# Reshaping a nanobody's interface with a bacterial response regulator

Target, a bacterial response regulator: MAVDDSLITLKKIELLFQELNCEVTYQARTGREAVSAYATVRPDIVSMDISMPDMDGIEATKRIIKIDPKALIIMVTSHGQEQMVMDAIAAGAKGYVLKPVKQEKLQQVVNGIVKKYLSA

Starting nanobody, numbered sequentially along its chain: QVQLVESGGGVVQAGGSLRLSCAASGSNLIIHFMAWYRQAPGNVRRLVAAIFMRSGKTNYEDSVRGRFTISRDNAENTVSLQMNSLKPEDTAIYYCNVFEGPSGDYSGIPSWGQGTQVTVSS

In silico complex, binder last:
């Protein structure tokens, strides 16, 4: 699942995940939409932007973790502030990627998550 | 893969002191910061203190500022939390956290310790 209020960013994220052999099965444009769709979509990984109208990505992360404590959420955002990173970690994020999203950064974070949480 | 070894928790009287320690190990380990979080029963996990391993910059929750001191040992990838003037509200499970990543920005992944209980009796 990819979550961002920008259609251009959602398309870029989709293309980057395709290069990692990952399919984006759902695109949400708000945190509230992401929370509502999570249980039905059952994604292996969520790409979550922080700054969105209505519900931000940190609040959406908290709500998704409440639904599924094992949810694998990567923050993908332009916010590089120290407190924002620490708050995302406290909310249950499993990775953090700063925009601009480069393939190498995304690959390193995704590979680390797969190794930790999806490998036997 | 990072491995975390936590120590130093326990039971102490109000006004007492404890020192927590956490050592990180792993192959090709690049650490941005190390931190302590705590979680009391029925509450969310919250940041207590963090230290940036390169700069030495620290960040403290307001309720612990002046009572707790975070320190680092870059050679050993170790962080310590000196907790003074402990209060019953400091009772929680304390988790060591390491934020690792190979880049020069905050792109990376967190790793958590198993947690250590701190109990402050009145």
């Amino acid at each position: 699942m990819a979550v961002d209020d920008s259609l251009i960013t959602l398309k870029k994220i989709e293309l980057l995940f395709q290069e990692l052999n990952c399919e984006v099965t759902y695109q949400a444009r708000t945190g509230r939409e992401a929370v509502s769709a999570y249980a039905t979509v059952r994604p292996d990984i969520v790409s979550m932007d922080i700054s969105m109208p209505d519900m931000d990505g940190i609040e959406a992360t908290k709500r998704i973790i409440k639904i599924d404590p094992k949810a694998l959420i990567i923050m993908v955002t332009s916010h590089g502030q120290e407190q924002m990173v620490m708050d995302a970690i406290a909310a249950g994020a499993k990775g953090y990627v700063l925009k601009p999203v480069k393939q190498e950064k995304l690959q390193q974070v995704v590979n680390g998550i797969v190794k930790k949480y999806l490998s036997a | 893969q990072v491995q975390l070894v936590e120590s130093g928790g326990g039971v102490v009287q109000a006004g007492g002191s404890l020192r927590l320690s956490c050592a990180a190990s792993g192959s090709n380990l690049i650490i941005h910061f190390m931190a302590w979080y705590r979680q009391a029963p029925g509450n969310v996990r919250r940041l207590v203190a963090a230290i940036f391993m390169r700069s030495g910059k620290t960040n403290y929750e307001d309720s612990v500022r002046g009572r707790f001191t975070i320190s680092r040992d870059n050679a050993e990838n170790t962080v310590s939390l000196q907790m003074n003037s402990l209060k019953p509200e400091d009772t929680a499970i304390y988790y060591c956290n390491v934020f690792e990543g190979p880049s020069g920005d905050y792109s990376g992944i967190p790793s958590w310790g198993q947690g250590t209980q701190v109990t402050v009796s009145s």

All structures and outcomes here are computed predictions, untested by experiment.

## The CDR3 backbone and its neighbours

The first mutant changed the nanobody's glycine 108 to methionine and serine 111 to tryptophan. Gly108 had formed a backbone hydrogen bond with target Tyr96, and Ser111 a hydrogen bond with target Lys116. The pair was flagged as probably far looser than the parent sequence, the best design so far, in predicted binding. No reliable pose emerged, perhaps because the added bulk could not fit.

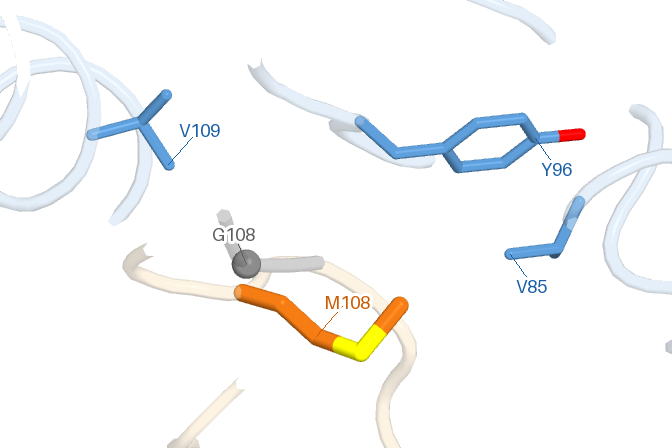
Glycine 108 to methionine, with the old residue gray, the new one orange and target Val85, Tyr96 and Val109 blue. The close-ups each come from a single predicted structure, whose polar contacts are dashed; the discussion ignores those that don't recur across predictions.

Next came alanine 50 to tyrosine, phenylalanine 99 to tryptophan and glycine 108 to threonine. Ala50 had touched target Met86, Phe99 target Val85, Ile89 and Tyr96, and Gly108 that tyrosine's backbone. The predicted outcome was a greatly destabilized complex. Again the nanobody could not be placed with confidence, so no individual swap could be blamed.

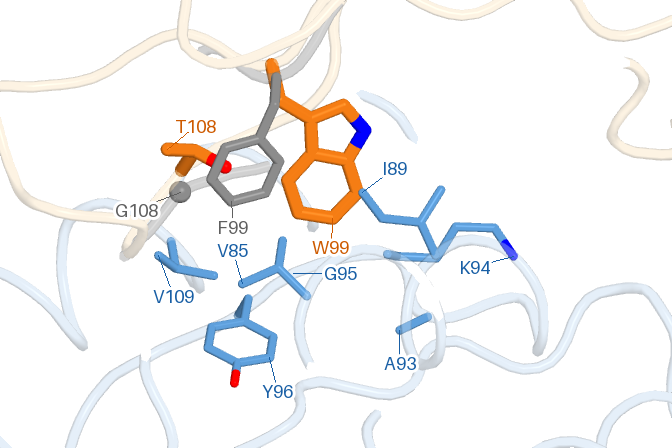
Phenylalanine 99 to tryptophan and glycine 108 to threonine, near target Val85, Ile89 and Tyr96.

Phenylalanine 99 to serine and serine 111 to aspartate replaced that same ring and the partner of target Lys116. The prediction was a worse binder. Ser99 hydrogen-bonded to target Tyr96 and Asp111 formed a salt bridge with target Lys116, but these polar links apparently did not repay the lost hydrophobic contact.

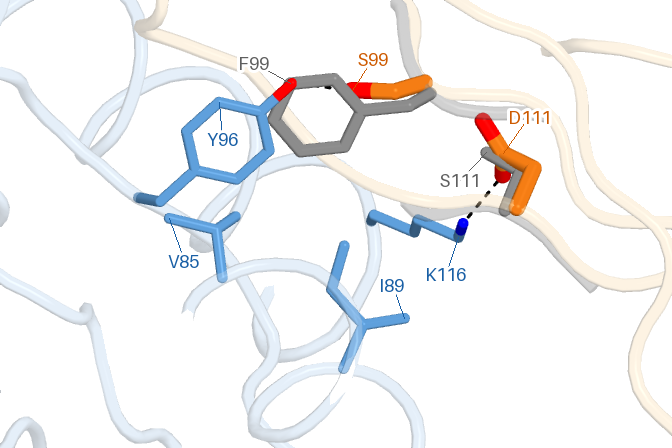
Phenylalanine 99 to serine and serine 111 to aspartate, near target Tyr96 and Lys116.

Another mutant combined tyrosine 106 to threonine, serine 107 to glycine and glycine 108 to asparagine. Tyr106 had rested against target Gly80, Glu82 and Val85, while Ser107 and Gly108 bonded to the target backbone at Leu98 and Tyr96. Of the two designs, the parent sequence was predicted to bind far better. The pose shifted and the new residues only grazed the target, suggesting that this stretch anchored the loop.

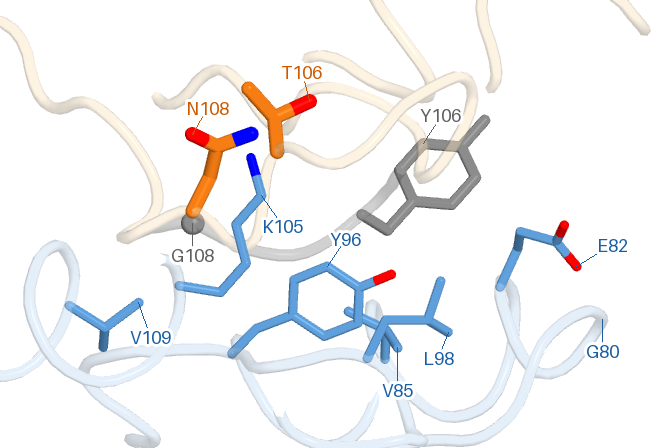
Tyrosine 106 to threonine and glycine 108 to asparagine, near target Glu82, Val85 and Tyr96.

## The surface around target Ile89

Asparagine 97 to valine was paired with proline 110 to isoleucine. Asn97 had brushed target Ile89, while Pro110 lay against target Ile89 and Lys94, its backbone bonded to target Lys116. Predicted binding was probably tighter, and this mutant became the parent sequence. Both new side chains met target Ile89. Ile110 also covered target Ala93 through Gly95 and bonded backbone to backbone with target Lys94. Proline lacks an amide hydrogen, so replacing it plausibly supplied a donor, though either swap may have helped.

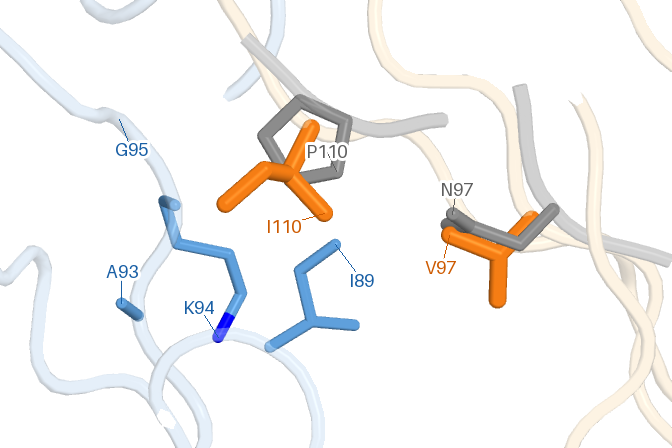
Asparagine 97 to valine and proline 110 to isoleucine, near target Ile89, Ala93, Lys94 and Gly95.

Lysine 57 to arginine and glycine 108 to phenylalanine altered the residues bonded to target Glu82 and Tyr96, respectively. Together they strongly destabilized the modelled complex. Both bonds survived, and Phe108 reached target Val85, Ile89 and Gly95, but nanobody Val97 lost target Ile89 and nanobody Tyr37 changed partners. The ring may have crowded its neighbours.

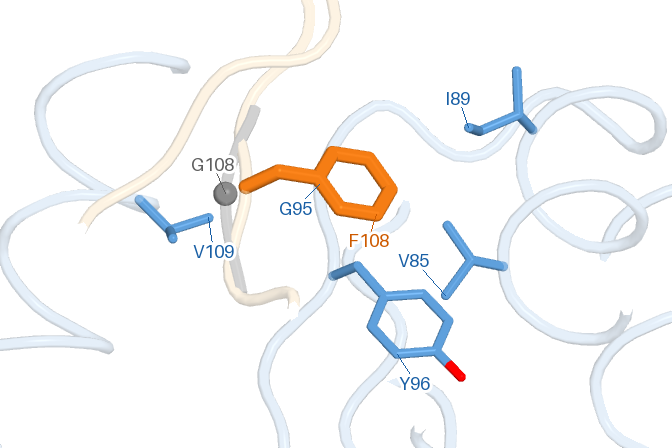
Glycine 108 to phenylalanine, near target Val85, Ile89, Gly95 and Tyr96.

The next swaps were phenylalanine 52 to tryptophan, valine 97 to methionine and isoleucine 110 to leucine. Phe52 had touched target Glu82 and Met86, and the other two shared target Ile89. The result was a worse predicted binder. Trp52 added target Val85, but Met97 scarcely reached target Ile89, and Leu110 lost target Ala93 and Gly95. Side-chain shape seemed to matter beyond hydrophobicity.

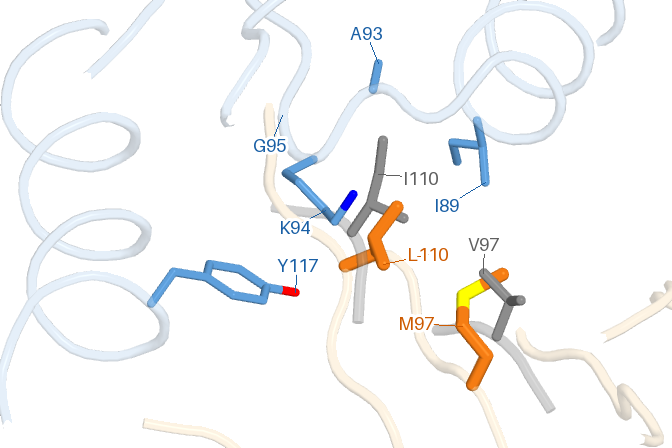
Valine 97 to methionine and isoleucine 110 to leucine, near target Ile89, Ala93 and Gly95.

Phenylalanine 33 to arginine came with valine 97 to leucine and serine 111 to glutamate. Phe33 had covered target Val85, Met86 and Ile89, nanobody Val97 had met that isoleucine, and Ser111 had skimmed target Lys116 and Tyr117. Between parent sequence and mutant, the predictions heavily favored the parent. Leu97 kept its contact and Glu111 formed a salt bridge with target Lys116, but Arg33 retained only target Met86. A charge probably suited this nonpolar patch poorly.

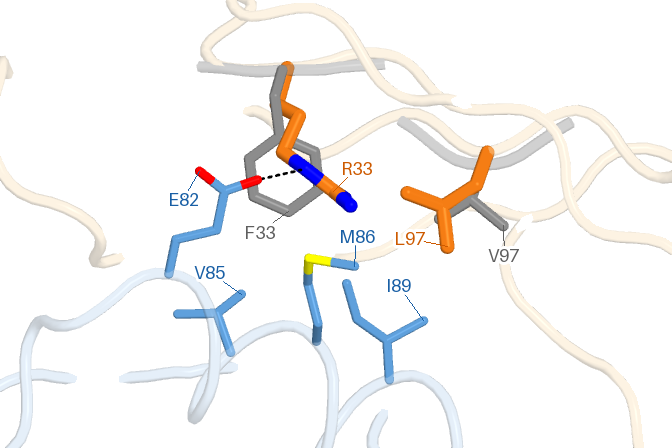
Phenylalanine 33 to arginine and valine 97 to leucine, near target Val85, Met86 and Ile89.

Valine 97 to isoleucine changed a contact with target Ile89, and phenylalanine 99 to leucine removed a ring lying on target Val85 and Tyr96. In predicted binding, this mutant was probably indistinguishable from the parent sequence, which was retained. Ile97 held its contact while Leu99 largely withdrew. Nanobody Tyr106 gained target Val85, possibly compensating.

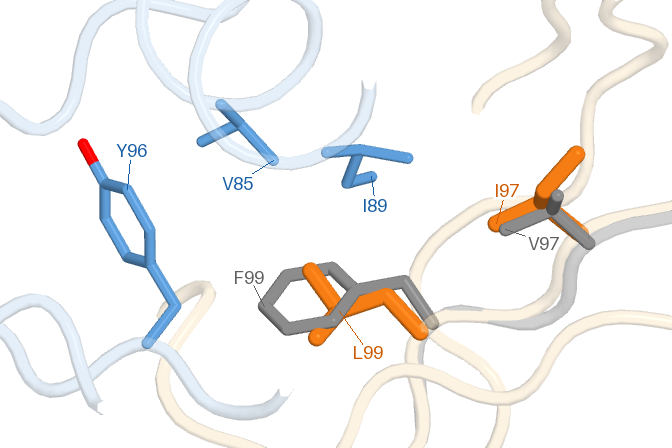
Valine 97 to isoleucine and phenylalanine 99 to leucine, near target Val85, Ile89 and Tyr96.

## The target helices carrying Lys116 and Glu82

Isoleucine 109 to arginine was tried with serine 111 to methionine. Nanobody Ile109 had sat against target Val109 and Gly112, with Ser111 just reaching target Lys116 and Tyr117. The computed outcome was a less stable complex. Arg109 kept only target Gly112, and Met111 found no lasting partner. Position 109 probably preferred a nonpolar side chain.

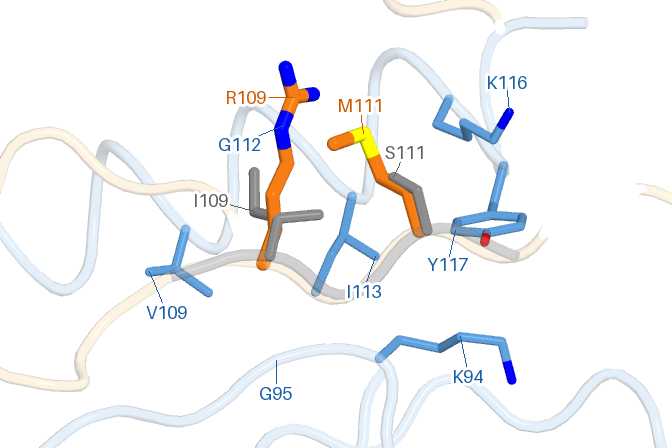
Isoleucine 109 to arginine and serine 111 to methionine, near target Val109, Gly112 and Lys116.

Phenylalanine 99 to tryptophan and serine 111 to glutamate revisited the ring on target Val85 and Tyr96 and the serine beside target Lys116. This gave a much worse predicted binder. Glu111 paired with that lysine, but Trp99 lost target Tyr96 and nanobody Val97 lost target Ile89. The larger ring may have disturbed the local fit.

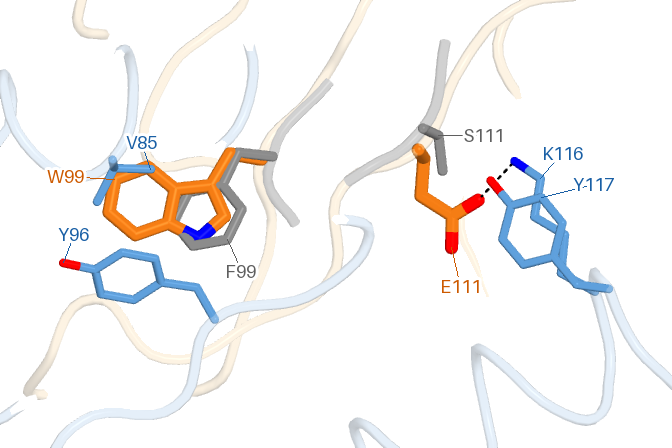
Phenylalanine 99 to tryptophan and serine 111 to glutamate, near target Val85, Tyr96 and Lys116.

Lysine 57 to arginine was then combined with serine 107 to threonine. Lys57 had formed a salt bridge with target Glu82, while Ser107 bonded to the backbone of target Leu98 and touched target Lys105. Of the two designs, the better predicted binder was the mutant, which became the parent sequence. Those contacts persisted, and Thr107 added target Val97, plausibly through its extra methyl group. Nanobody Asn59 also gained a hydrogen bond to target Glu82, so the credit remained uncertain.

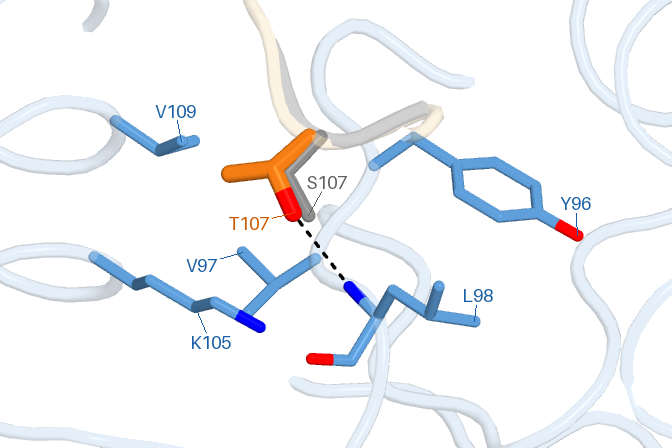
Serine 107 to threonine, near target Val97, Leu98 and Lys105.

Arginine 57 to leucine and phenylalanine 99 to isoleucine replaced the charged partner of target Glu82 and the ring against target Val85 and Tyr96. The prediction flagged this pair as probably looser than the parent sequence. Leu57 touched the glutamate but could not pair with its charge, and Ile99 met target Ile89 instead of its old partners. Either loss could explain the result.

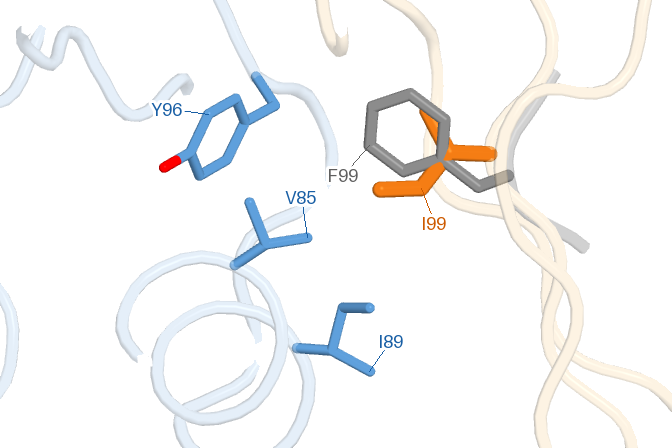
Phenylalanine 99 to isoleucine, near target Val85, Ile89 and Tyr96.

Another mutant carried asparagine 28 to threonine, histidine 32 to phenylalanine and isoleucine 109 to leucine. Only the isoleucine had made steady contact, with target Val109 and Gly112. The swaps stabilized the modelled complex and all entered the parent sequence. Leu109 additionally reached target Ile113, and target Lys105 traded its salt bridge to nanobody Asp105 for contacts with nanobody Pro102 and Ser103. Leucine may have fitted the helix better, although Thr28 and Phe32, still without steady contacts, could have acted indirectly.

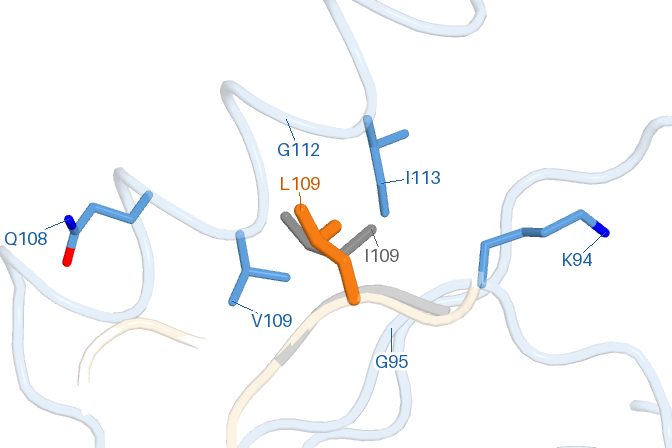
Isoleucine 109 to leucine, near target Val109, Gly112 and Ile113.

## The aromatic rings around target Val85

Alanine 50 to leucine, tyrosine 106 to isoleucine and isoleucine 110 to tyrosine came together. Ala50 had grazed target Met86, Tyr106 had spanned target Gly80, Glu82, Val85 and Leu98, and Ile110 had covered target Ile89 and Ala93 through Gly95. The prediction was a far worse binder. Leu50 settled against target Met86 and Tyr110 added target Val85, while Ile106 exchanged target Glu82 for Tyr96. The contacts did not readily explain so large a drop.

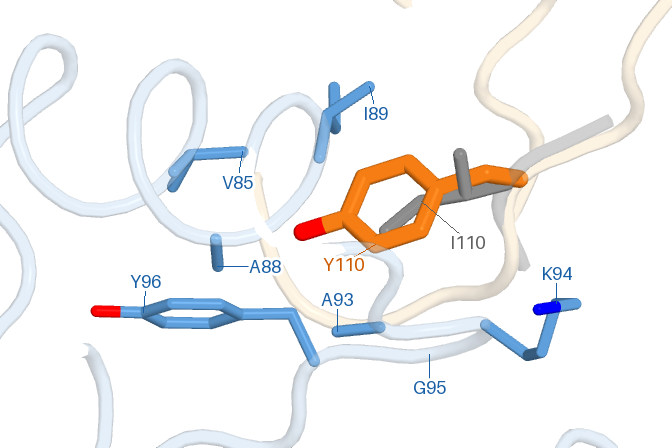
Isoleucine 110 to tyrosine, near target Val85, Ile89 and Lys94.

Phenylalanine 99 to tyrosine accompanied proline 102 to alanine. Phe99 had touched target Tyr96, and Pro102 target Lys105 and Gln108. Of the two designs, the parent sequence was expected to bind far better. Tyr99 added target Val85, but Ala102 made little contact and nanobody Ser103 lost its bond to target Lys105. A floppier loop or a poorly accommodated hydroxyl might have been responsible.

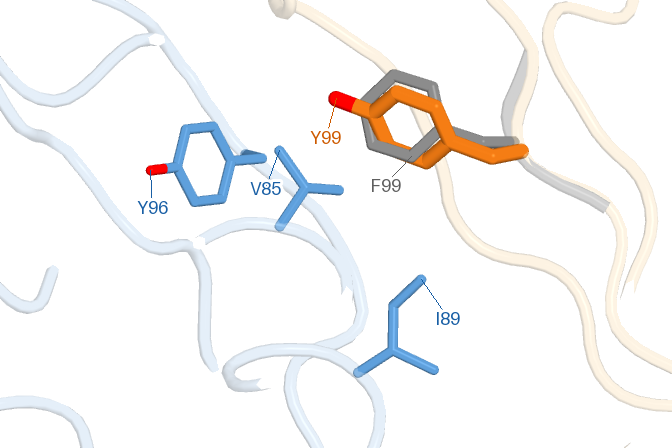
Phenylalanine 99 to tyrosine, near target Val85, Ile89 and Tyr96.

Phenylalanine 33 to leucine and phenylalanine 52 to valine removed one ring from target Val85, Met86 and Ile89 and another from target Glu82. Modelled binding was probably looser than for the parent sequence. Val52 kept its contact, but Leu33 had no steady partner, suggesting that it lacked the ring's reach.

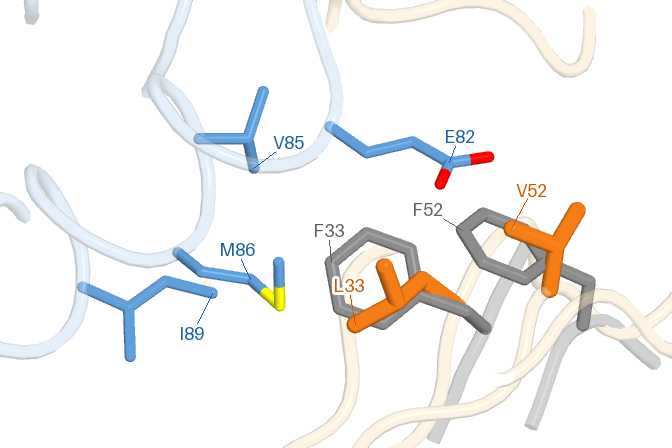
Phenylalanine 33 to leucine and phenylalanine 52 to valine, near target Glu82, Val85, Met86 and Ile89.

## The interface as a whole

The best design carried Thr28, Phe32, Arg57, Val97, Thr107, Leu109 and Ile110. It had a confidently modelled interface and was predicted to bind far better than the starting nanobody.

Its sequence: QVQLVESGGGVVQAGGSLRLSCAASGSTLIIFFMAWYRQAPGNVRRLVAAIFMRSGRTNYEDSVRGRFTISRDNAENTVSLQMNSLKPEDTAIYYCVVFEGPSGDYTGLISWGQGTQVTVSS

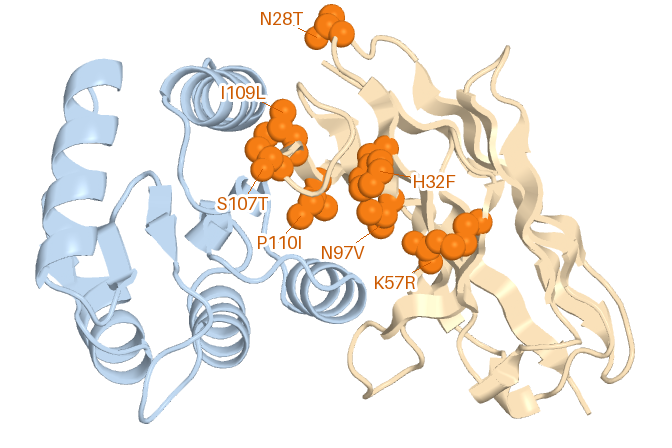
The final complex, with the target pale blue, the nanobody pale orange and side chains that differ from the start as orange spheres.

The predictions favored a CDR3 hydrogen-bonded along the target backbone from Lys94 to Leu98. That meant a small hydroxyl residue at nanobody position 107, glycine at 108, and isoleucine at 110, with its available amide hydrogen. Hydrophobic side chains flanked this pairing: nanobody Phe33 and Tyr106 around target Val85, Leu109 against target Val109 and Ile113, valine or isoleucine at nanobody position 97, and phenylalanine or perhaps leucine at 99. A positive residue at nanobody position 57 complemented target Glu82.

The predictions disfavored mutants with arginine at nanobody position 33 or 109, or with tryptophan or tyrosine at 99. Every mutant lacking Gly108 fared far worse, and salt bridges from position 111 to target Lys116 never came with an improvement. Because swaps always came in groups, these preferences remained inferences, but they pointed toward preserving the backbone pairing and making modest hydrophobic adjustments around it.